Nanobody recognition of a putative pterin-4-alpha-carbinolamine dehydratase

The target was a putative pterin-4-alpha-carbinolamine dehydratase from bacteria. Its binding site spanned several strands with neighboring loops and helical residues, and the binder was a nanobody of 121 residues.

Target sequence: MAHYKILSDYEIRSALADLPDWSLAAPNIEATFALKTFRDAIAFIVEVAIEAEVMNHHPEFKNSYNIVSFSFCTHDAGMKITDLDIETAKKISALAKRFQGMA

Starting nanobody sequence: QVQLVESGGALVQPGGSLRLSCAASGFISSIKVARWYRQAPGKEREWVAGIQIKTGSISYEDSVEGRFTISRDDARNTVYLQMNSLKPEDTAVYYCAAIVIDSSGHGREYWGQGTQVTVSS

In silico complex, binder last:
């Protein structure tokens, strides 16, 4: 299994201060994204899935029309938020920018 | 059509308090996410605070945590930013942004026009 660091409440809040898309809803971190179209939402989900396979860390998500929401933690850590969760959140936000703002 | 309108910006002295409002109007099914941003003269716009409406989960940028509080009134489709212990560094135009589901079921991000907050002696 991949190595990870379980984060303290302070570490989580500090990390999320740099991630405006994400917020804490213990035991999870959460984000919601609006894409331009349903097609873009599905493509975004596929890109996230590819990154999830690379990281061997698979976030829970929900899709409704052009809205994609994520809510996850590290189950192997006993439902705690880890640095792996923060890294995954960073990758998801970066991918979202490519679909929303052409970044 | 959906609109976001900010209000509550004013001139205040250091240490003072202000409450900003962001009212959403139009044919709205729901608000999913609301965020406050600010832009000081000559600087890039920066995120300040956010709230996920369904769960009430909240996050803040480091420099405002403990001083600012984001909240909402779902019945009025309004989001608030209570700003306490204001500093000259908080001087900026404050913008509200939200992901809103319209009456046709589409989600879009909307932005308000901004409200000026000035903190000076």
């Amino acid at each position: 299994m991949a190595h990870y660091k379980i984060l303290s409440d302070y570490e989580i809040r500090s990390a999320l201060a740099d991630l405006p898309d994400w917020s804490l809803a213990a035991p999870n971190i959460e984000a919601t994204f609006a894409l331009k179209t349903f097609r873009d939402a599905i493509a975004f989900i596929v890109e996230v899935a590819i990154e999830a396979e690379v990281m061997n860390h698979h976030p829970e998500f929900k899709n409704s029309y052009n809205i994609v929401s994520f809510s996850f933690c590290t189950h192997d850590a006993g439902m705690k938020i880890t640095d792996l969760d923060i890294e995954t959140a960073k990758k998801i936000s970066a991918l979202a920018k490519r679909f929303q703002g052409m970044a | 059509q959906v609109q976001l309108v900010e209000s509550g910006g004013a001139l205040v002295q250091p240490g003072g308090s202000l409450r900003l409002s962001c009212a959403a109007s139009g044919f709205i099914s729901s608000i999913k996410v609301a965020r406050w941003y600010r832009q000081a003269p000559g600087k890039e716009r920066e995120w300040v605070a956010g709230i996920q409406i369904k769960t009430g989960s909240i996050s803040y940028e480091d420099s405002v945590e403990g001083r600012f509080t984001i909240s909402r009134d779902d019945a009025r489709n309004t989001v608030y930013l209570q700003m306490n212990s204001l500093k000259p560094e908080d001087t900026a135009v404050y913008y509200c942004a939200a992901i809103v589901i319209d009456s046709s079921g589409h989600g879009r991000e909307y932005w308000g026009q901004g409200t000026q907050v000035t903190v000076s002696s």

Numbering is sequential along each chain and follows no antibody scheme. All structures and binding effects were computed, and would need experiments to confirm them.

In the starting model, the binder's CDR2 made hydrogen bonds from Gln52 to target Thr32, Thr55 to target Glu30, Ser57 to target Ser23 and Glu30, and Ser59 to the backbone of target Trp22. In CDR3, Ile99, Ile101, His106 and Gly107 met a target patch formed by Phe33, Ala34, Tyr65, Asn66 and Ile67. Binder Arg35 and Glu65 formed salt bridges with target Asp21 and Arg13, respectively, and binder Trp47 rested on target Ala17 and Pro20. Each variant was made from, and compared with, the best design up to that point, called the working design.

1. The predicted consequence of I99N was weakened binding. In CDR3, Ile99 had lain against target Phe33 and Ala34, whereas the asparagine variant could not be placed reliably. A polar amide was probably a poor replacement for a hydrocarbon side chain beside these nonpolar residues. Ile99 was retained.

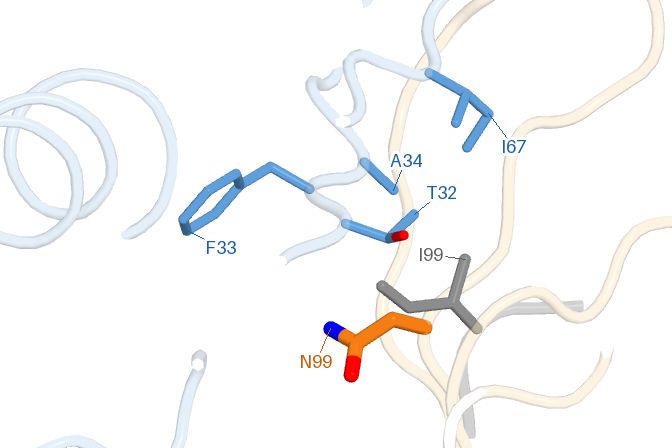
I99N laid onto the earlier design's pose near target Phe33, Ala34 and Ile67, with the old side chain gray, the new one orange and target residues blue. Dashes in these pictures mark polar contacts in a single prediction; a bond that most other predictions lack is treated as absent in the text.

2. According to the model, S57V probably lowered affinity for the target. Ser57 of CDR2 had hydrogen-bonded to target Ser23 and Glu30 and touched Ala25. No dependable structure emerged with valine, whose branched side chain may have been too bulky so near the target strand. The substitution was dropped.

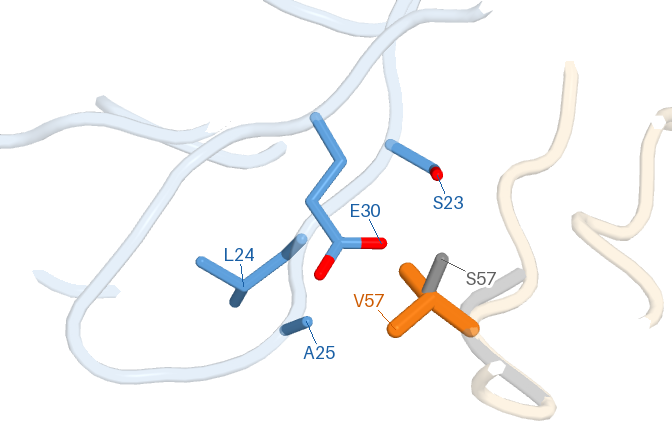
S57V superimposed on the earlier design's pose, with target Ser23, Leu24, Ala25 and Glu30.

3. H106Y yielded a binder expected to grip the target more firmly than the working design did. His106 of CDR3 had both hydrogen-bonded to and leaned on target Tyr65. Tyrosine lost that bond but lay against target Thr37, Tyr65 and Asn66, suggesting that broader coverage by a larger ring outweighed the loss. H106Y entered the working design.

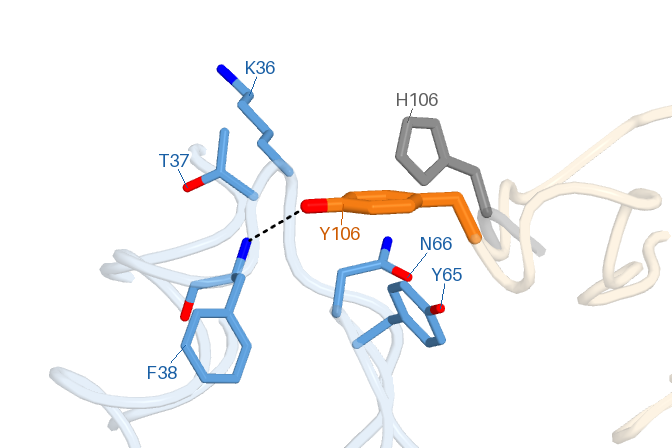
H106Y beside target Thr37, Tyr65 and Asn66.

4. After Q52L/E109F, the binder was predicted to bind far more loosely. Gln52 of CDR2 had formed a hydrogen bond with target Thr32, while Glu109 of CDR3 had made no lasting contact. The variant's position was uncertain. Leucine's inability to make that bond offered an explanation, although this pair alone could not apportion the loss. Neither substitution was kept.

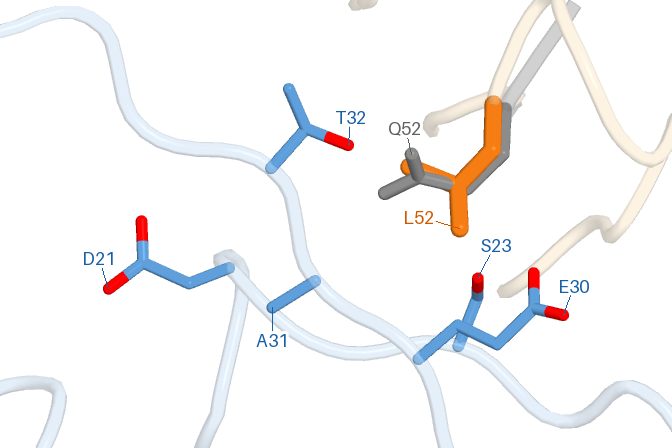
Q52L laid onto the earlier design's pose near target Glu30, Ala31 and Thr32.

5. For the binder carrying T55S/G107D, computed association was strongly disfavored relative to the working design. Thr55 of CDR2 had hydrogen-bonded to target Glu30, and the backbone of Gly107 in CDR3 to target Asn66. No reliable complex was obtained. Serine preserved a hydroxyl, whereas aspartate added bulk and charge, making G107D the likelier cause on chemical grounds. The pair was set aside.

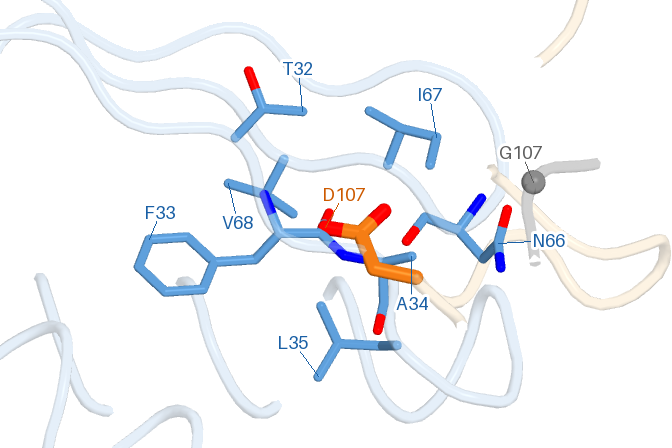
G107D overlaid on the earlier design's pose, with target Ala34, Leu35, Asn66 and Ile67.

6. With Q52L in place, predicted binding fell sharply. The model again found no convincing arrangement, showing that this substitution was damaging without E109F. Leucine is close to glutamine in size but lacks its amide, so the hydrogen bond to target Thr32 was probably important. The binder kept Gln52.

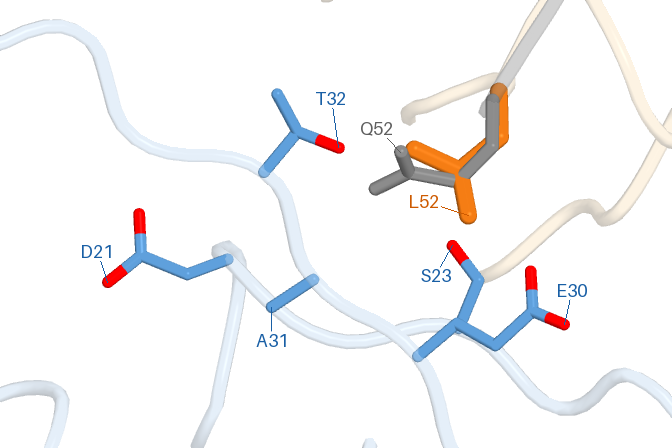
Q52L with target Ser23, Glu30, Ala31 and Thr32.

7. The modelled consequence of T55K/G107L was greatly weakened binding. Lysine replaced the short hydroxyl-bearing side chain that had engaged target Glu30, and leucine added bulk where the binder's backbone had met target Asn66. Lysine can pair with glutamate, but there was no trustworthy structure to show such a pairing. Either substitution could have been responsible, and both were discarded.

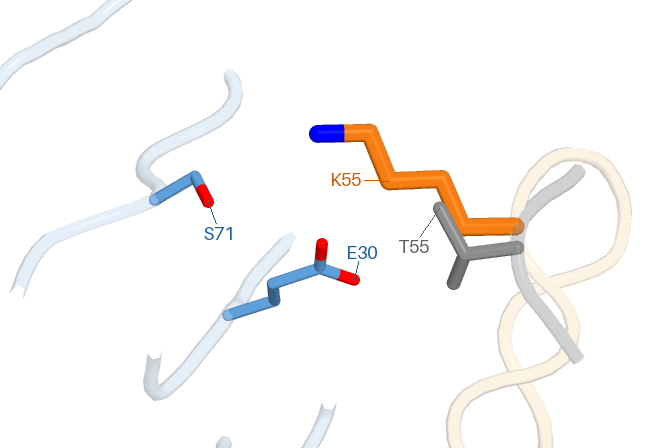
T55K laid onto the earlier design's pose beside target Glu30 and Ser71.

8. According to the model, S57G probably boosted affinity by a large margin. Glycine gave up serine's hydrogen bonds to target Ser23 and Glu30 and only grazed Ser23, Leu24 and Ala25. However, neighboring binder Ile58 gained a backbone-to-backbone hydrogen bond with target Leu24. Removing the side chain apparently gave CDR2 the room or flexibility to pair with the target strand. S57G was carried forward.

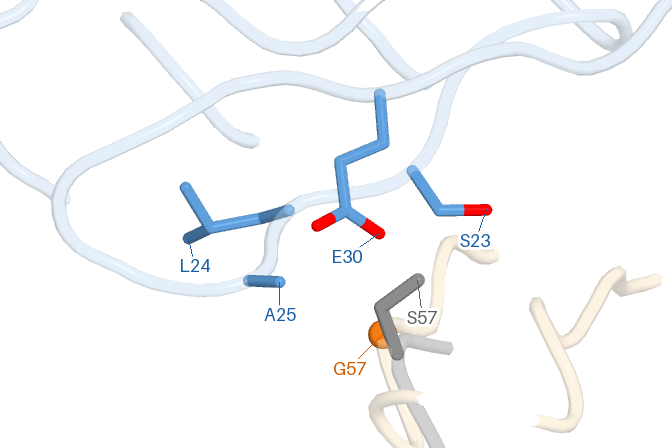
S57G alongside target Ser23, Leu24, Ala25 and Glu30.

9. T55S/I58T produced a binder predicted to hold the target more firmly than the working design did. In CDR2, Ser55 kept the hydrogen bond to target Glu30 without threonine's packing, and Thr58 kept the backbone bond to target Leu24. Binder Gln52 gained contact with target Ala31. The smaller side chains may have let the loop settle better, but neither could be credited separately. Both joined the working design.

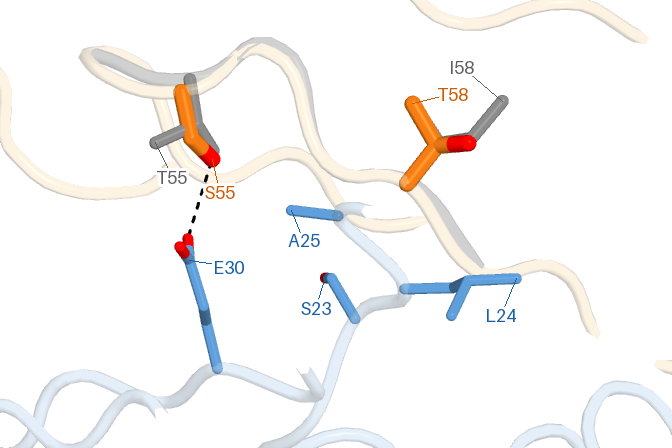
T55S/I58T with target Ser23, Leu24, Ala25 and Glu30.

10. After G57R, the binder was expected to bind much more loosely. Gly57 had skimmed target Ser23, Leu24 and Ala25, and the arginine variant had no well-defined placement. A long, charged side chain probably obstructed the close approach needed for backbone pairing, consistent with the earlier ranking of glycine over serine over valine. Gly57 stayed.

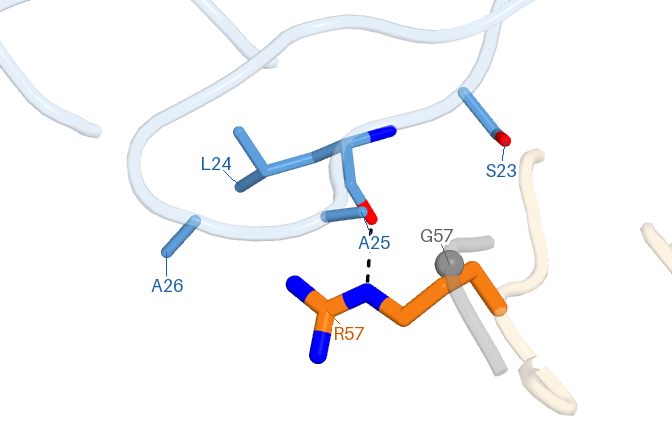
G57R near target Ser23, Leu24, Ala25 and Ala26.

11. For the binder carrying G107W, predicted association was much less favorable than for the working design. Glycine had bonded through its backbone to target Asn66, while tryptophan's contacts could not be established. The large indole ring probably could not fit with CDR3 held that close to the target. The substitution was rejected.

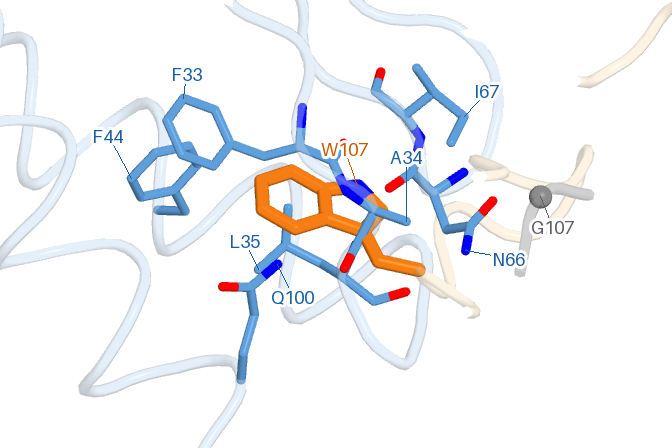
G107W superimposed on the earlier design's pose among target Phe33, Leu35, Phe44, Asn66 and Ile67.

12. With S59H/S104E in place, computed binding fell. Ser59 of CDR2 had hydrogen-bonded to target Ser23 and the Trp22 backbone. Histidine kept these bonds, added others to the target backbone at Leu19 and Pro20, and packed more widely. Position 104 in CDR3 only brushed target Tyr65 before and after, and binder Val33 gained contact with target Thr32. These richer contacts did not explain the decline, and neither substitution was kept.

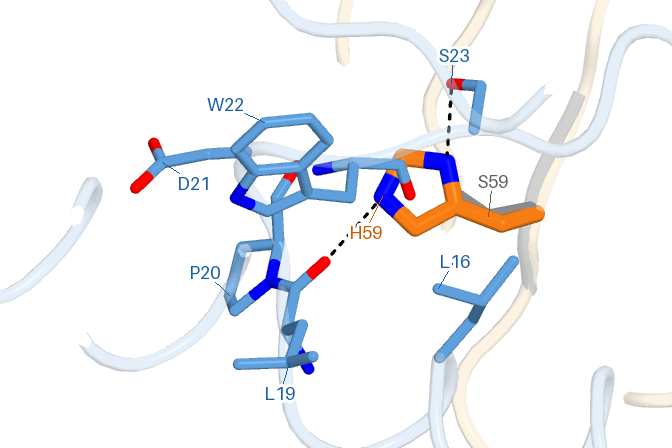
S59H with target Leu16, Leu19, Pro20, Trp22 and Ser23.

13. The predicted consequence of I31M/G107D was much weaker binding. Ile31 of CDR1 had lacked any persistent contact, whereas binder Gly107 had bonded to target Asn66. The variant could not be positioned with confidence. Suspicion fell on the aspartate, shared with variant 5, although it again had a companion substitution. The working design was unchanged.

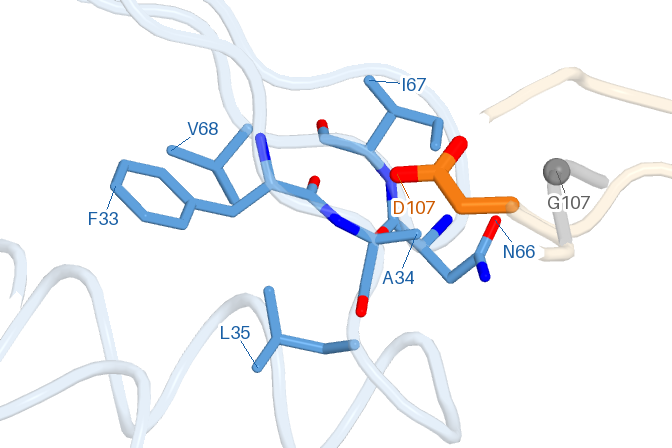
G107D laid onto the earlier design's pose near target Phe33, Ala34, Asn66 and Ile67.

14. In the model, G57F/S59L probably lowered affinity greatly. Phenylalanine put a ring where binder Gly57 had lain close to the target strand, and leucine removed the hydroxyl of Ser59, which had bonded to target Trp22 and Ser23. With no credible complex to inspect, crowding and lost hydrogen bonds both remained plausible. The pair was dropped.

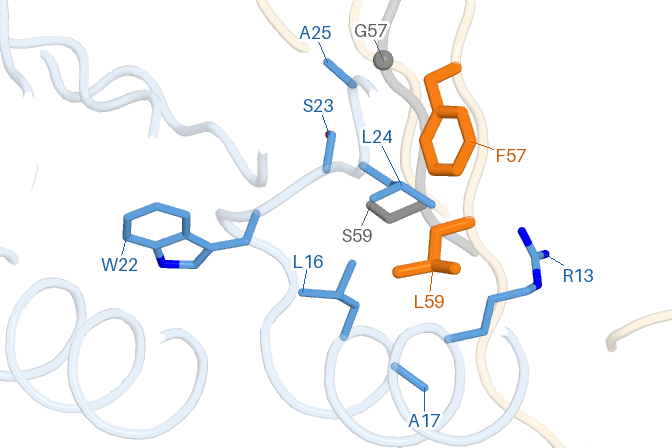
G57F/S59L with target Leu16, Trp22, Ser23, Leu24 and Ala25.

15. G107D gave a binder predicted to grip far less firmly than the working design. Its bound arrangement was unresolved, but aspartate alone now sufficed for a loss like those of variants 5 and 13. A carboxylate near target Asn66 and the nonpolar Ile67 was probably crowded, poorly solvated or both. Gly107 was retained.

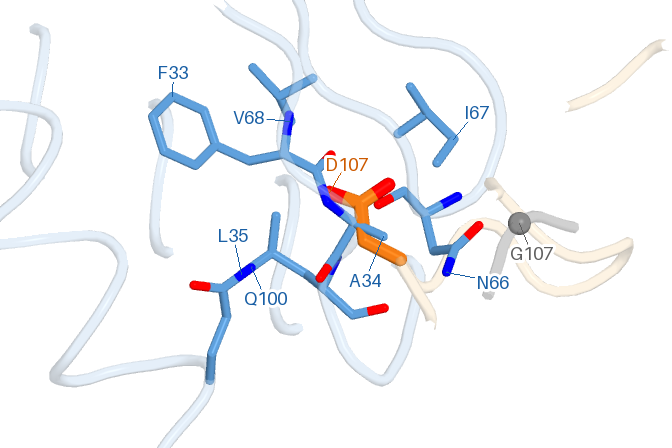
G107D overlaid on the earlier design's pose beside target Leu35, Asn66, Ile67 and Val68.

16. After S59T, the modelled binder likely bound more loosely. Threonine still touched target Trp22 and Ser23, but exchanged serine's hydrogen bonds to them for one to the backbone of target Leu16. Binder Val33 also gained contact with target Thr32. The added methyl group may have turned the hydroxyl away from better partners. Ser59 stayed.

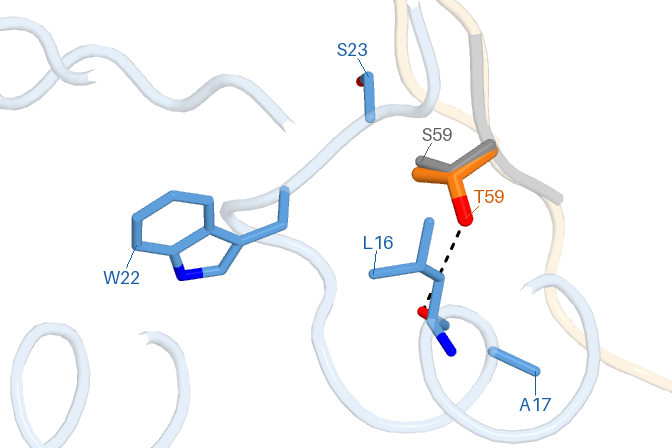
S59T near target Leu16, Ala17, Trp22 and Ser23.

17. For the binder carrying I101T/G107A, predicted association was about on par with the working design. In CDR3, Thr101 lost most of isoleucine's contact with target Ile67, while Ala107 reached Ile67 and kept the backbone bond to target Asn66. Binder Val33 again met target Thr32. A methyl group evidently fitted at position 107 in this pairing, and gains may have offset losses. The working design was retained.

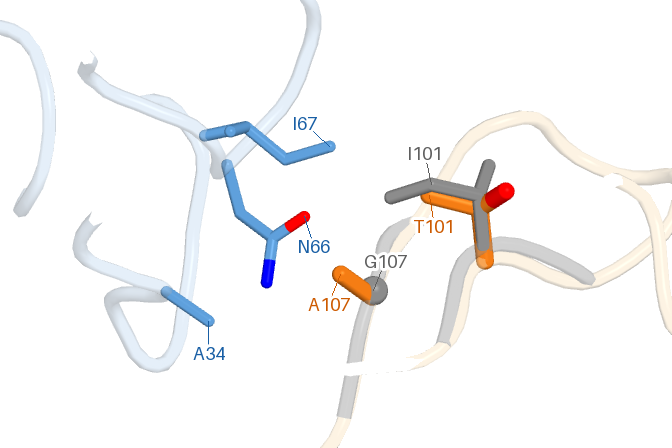
I101T/G107A with target Ala34, Asn66 and Ile67.

The best design overall was variant 9, which carried T55S/S57G/I58T/H106Y relative to the start. It was predicted to bind far better than the starting nanobody, and its interface was modelled with confidence.

Final nanobody sequence: QVQLVESGGALVQPGGSLRLSCAASGFISSIKVARWYRQAPGKEREWVAGIQIKSGGTSYEDSVEGRFTISRDDARNTVYLQMNSLKPEDTAVYYCAAIVIDSSGYGREYWGQGTQVTVSS

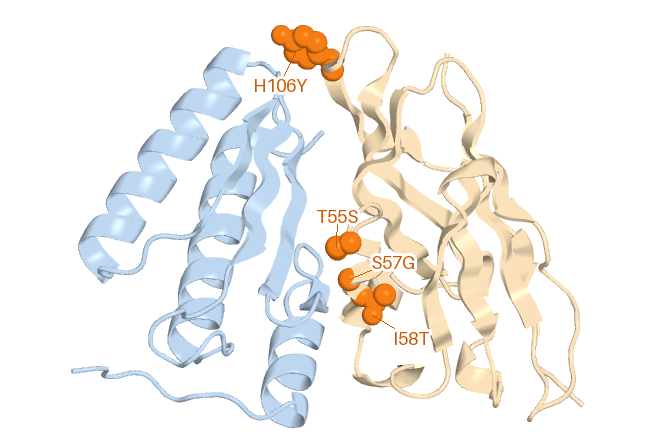
The whole final complex, with the target pale blue, the binder pale orange and the side chains that differ from the start as orange spheres.

The predictions favored a binder whose CDR2 ran close along the target strand at Ser23 to Ala25. That meant glycine at binder position 57, with a backbone bond from position 58 to target Leu24, and polar side chains nearby: Gln52 for target Thr32, Ser55 for target Glu30, and Ser59 for target Trp22 and Ser23. Ser55 and Thr58 were favored as a pair. In CDR3, the preferences were nonpolar Ile99 against target Ala34, aromatic Tyr106 over target Tyr65 and Asn66, and a minimal residue at 107, with Ile101 covering target Ile67. Binder Arg35, Trp47 and Glu65 supplied salt bridges and packing in both the starting and final models, but were never varied.

The predictions disfavored bulk at binder position 57, leucine at 52, asparagine at 99, and large or acidic residues at 107, where alanine was tolerated alongside I101T. Every variant that replaced Ser59 also ranked lower. Overall, they favored close backbone approach and well-placed small polar groups, with added bulk rewarded at position 106.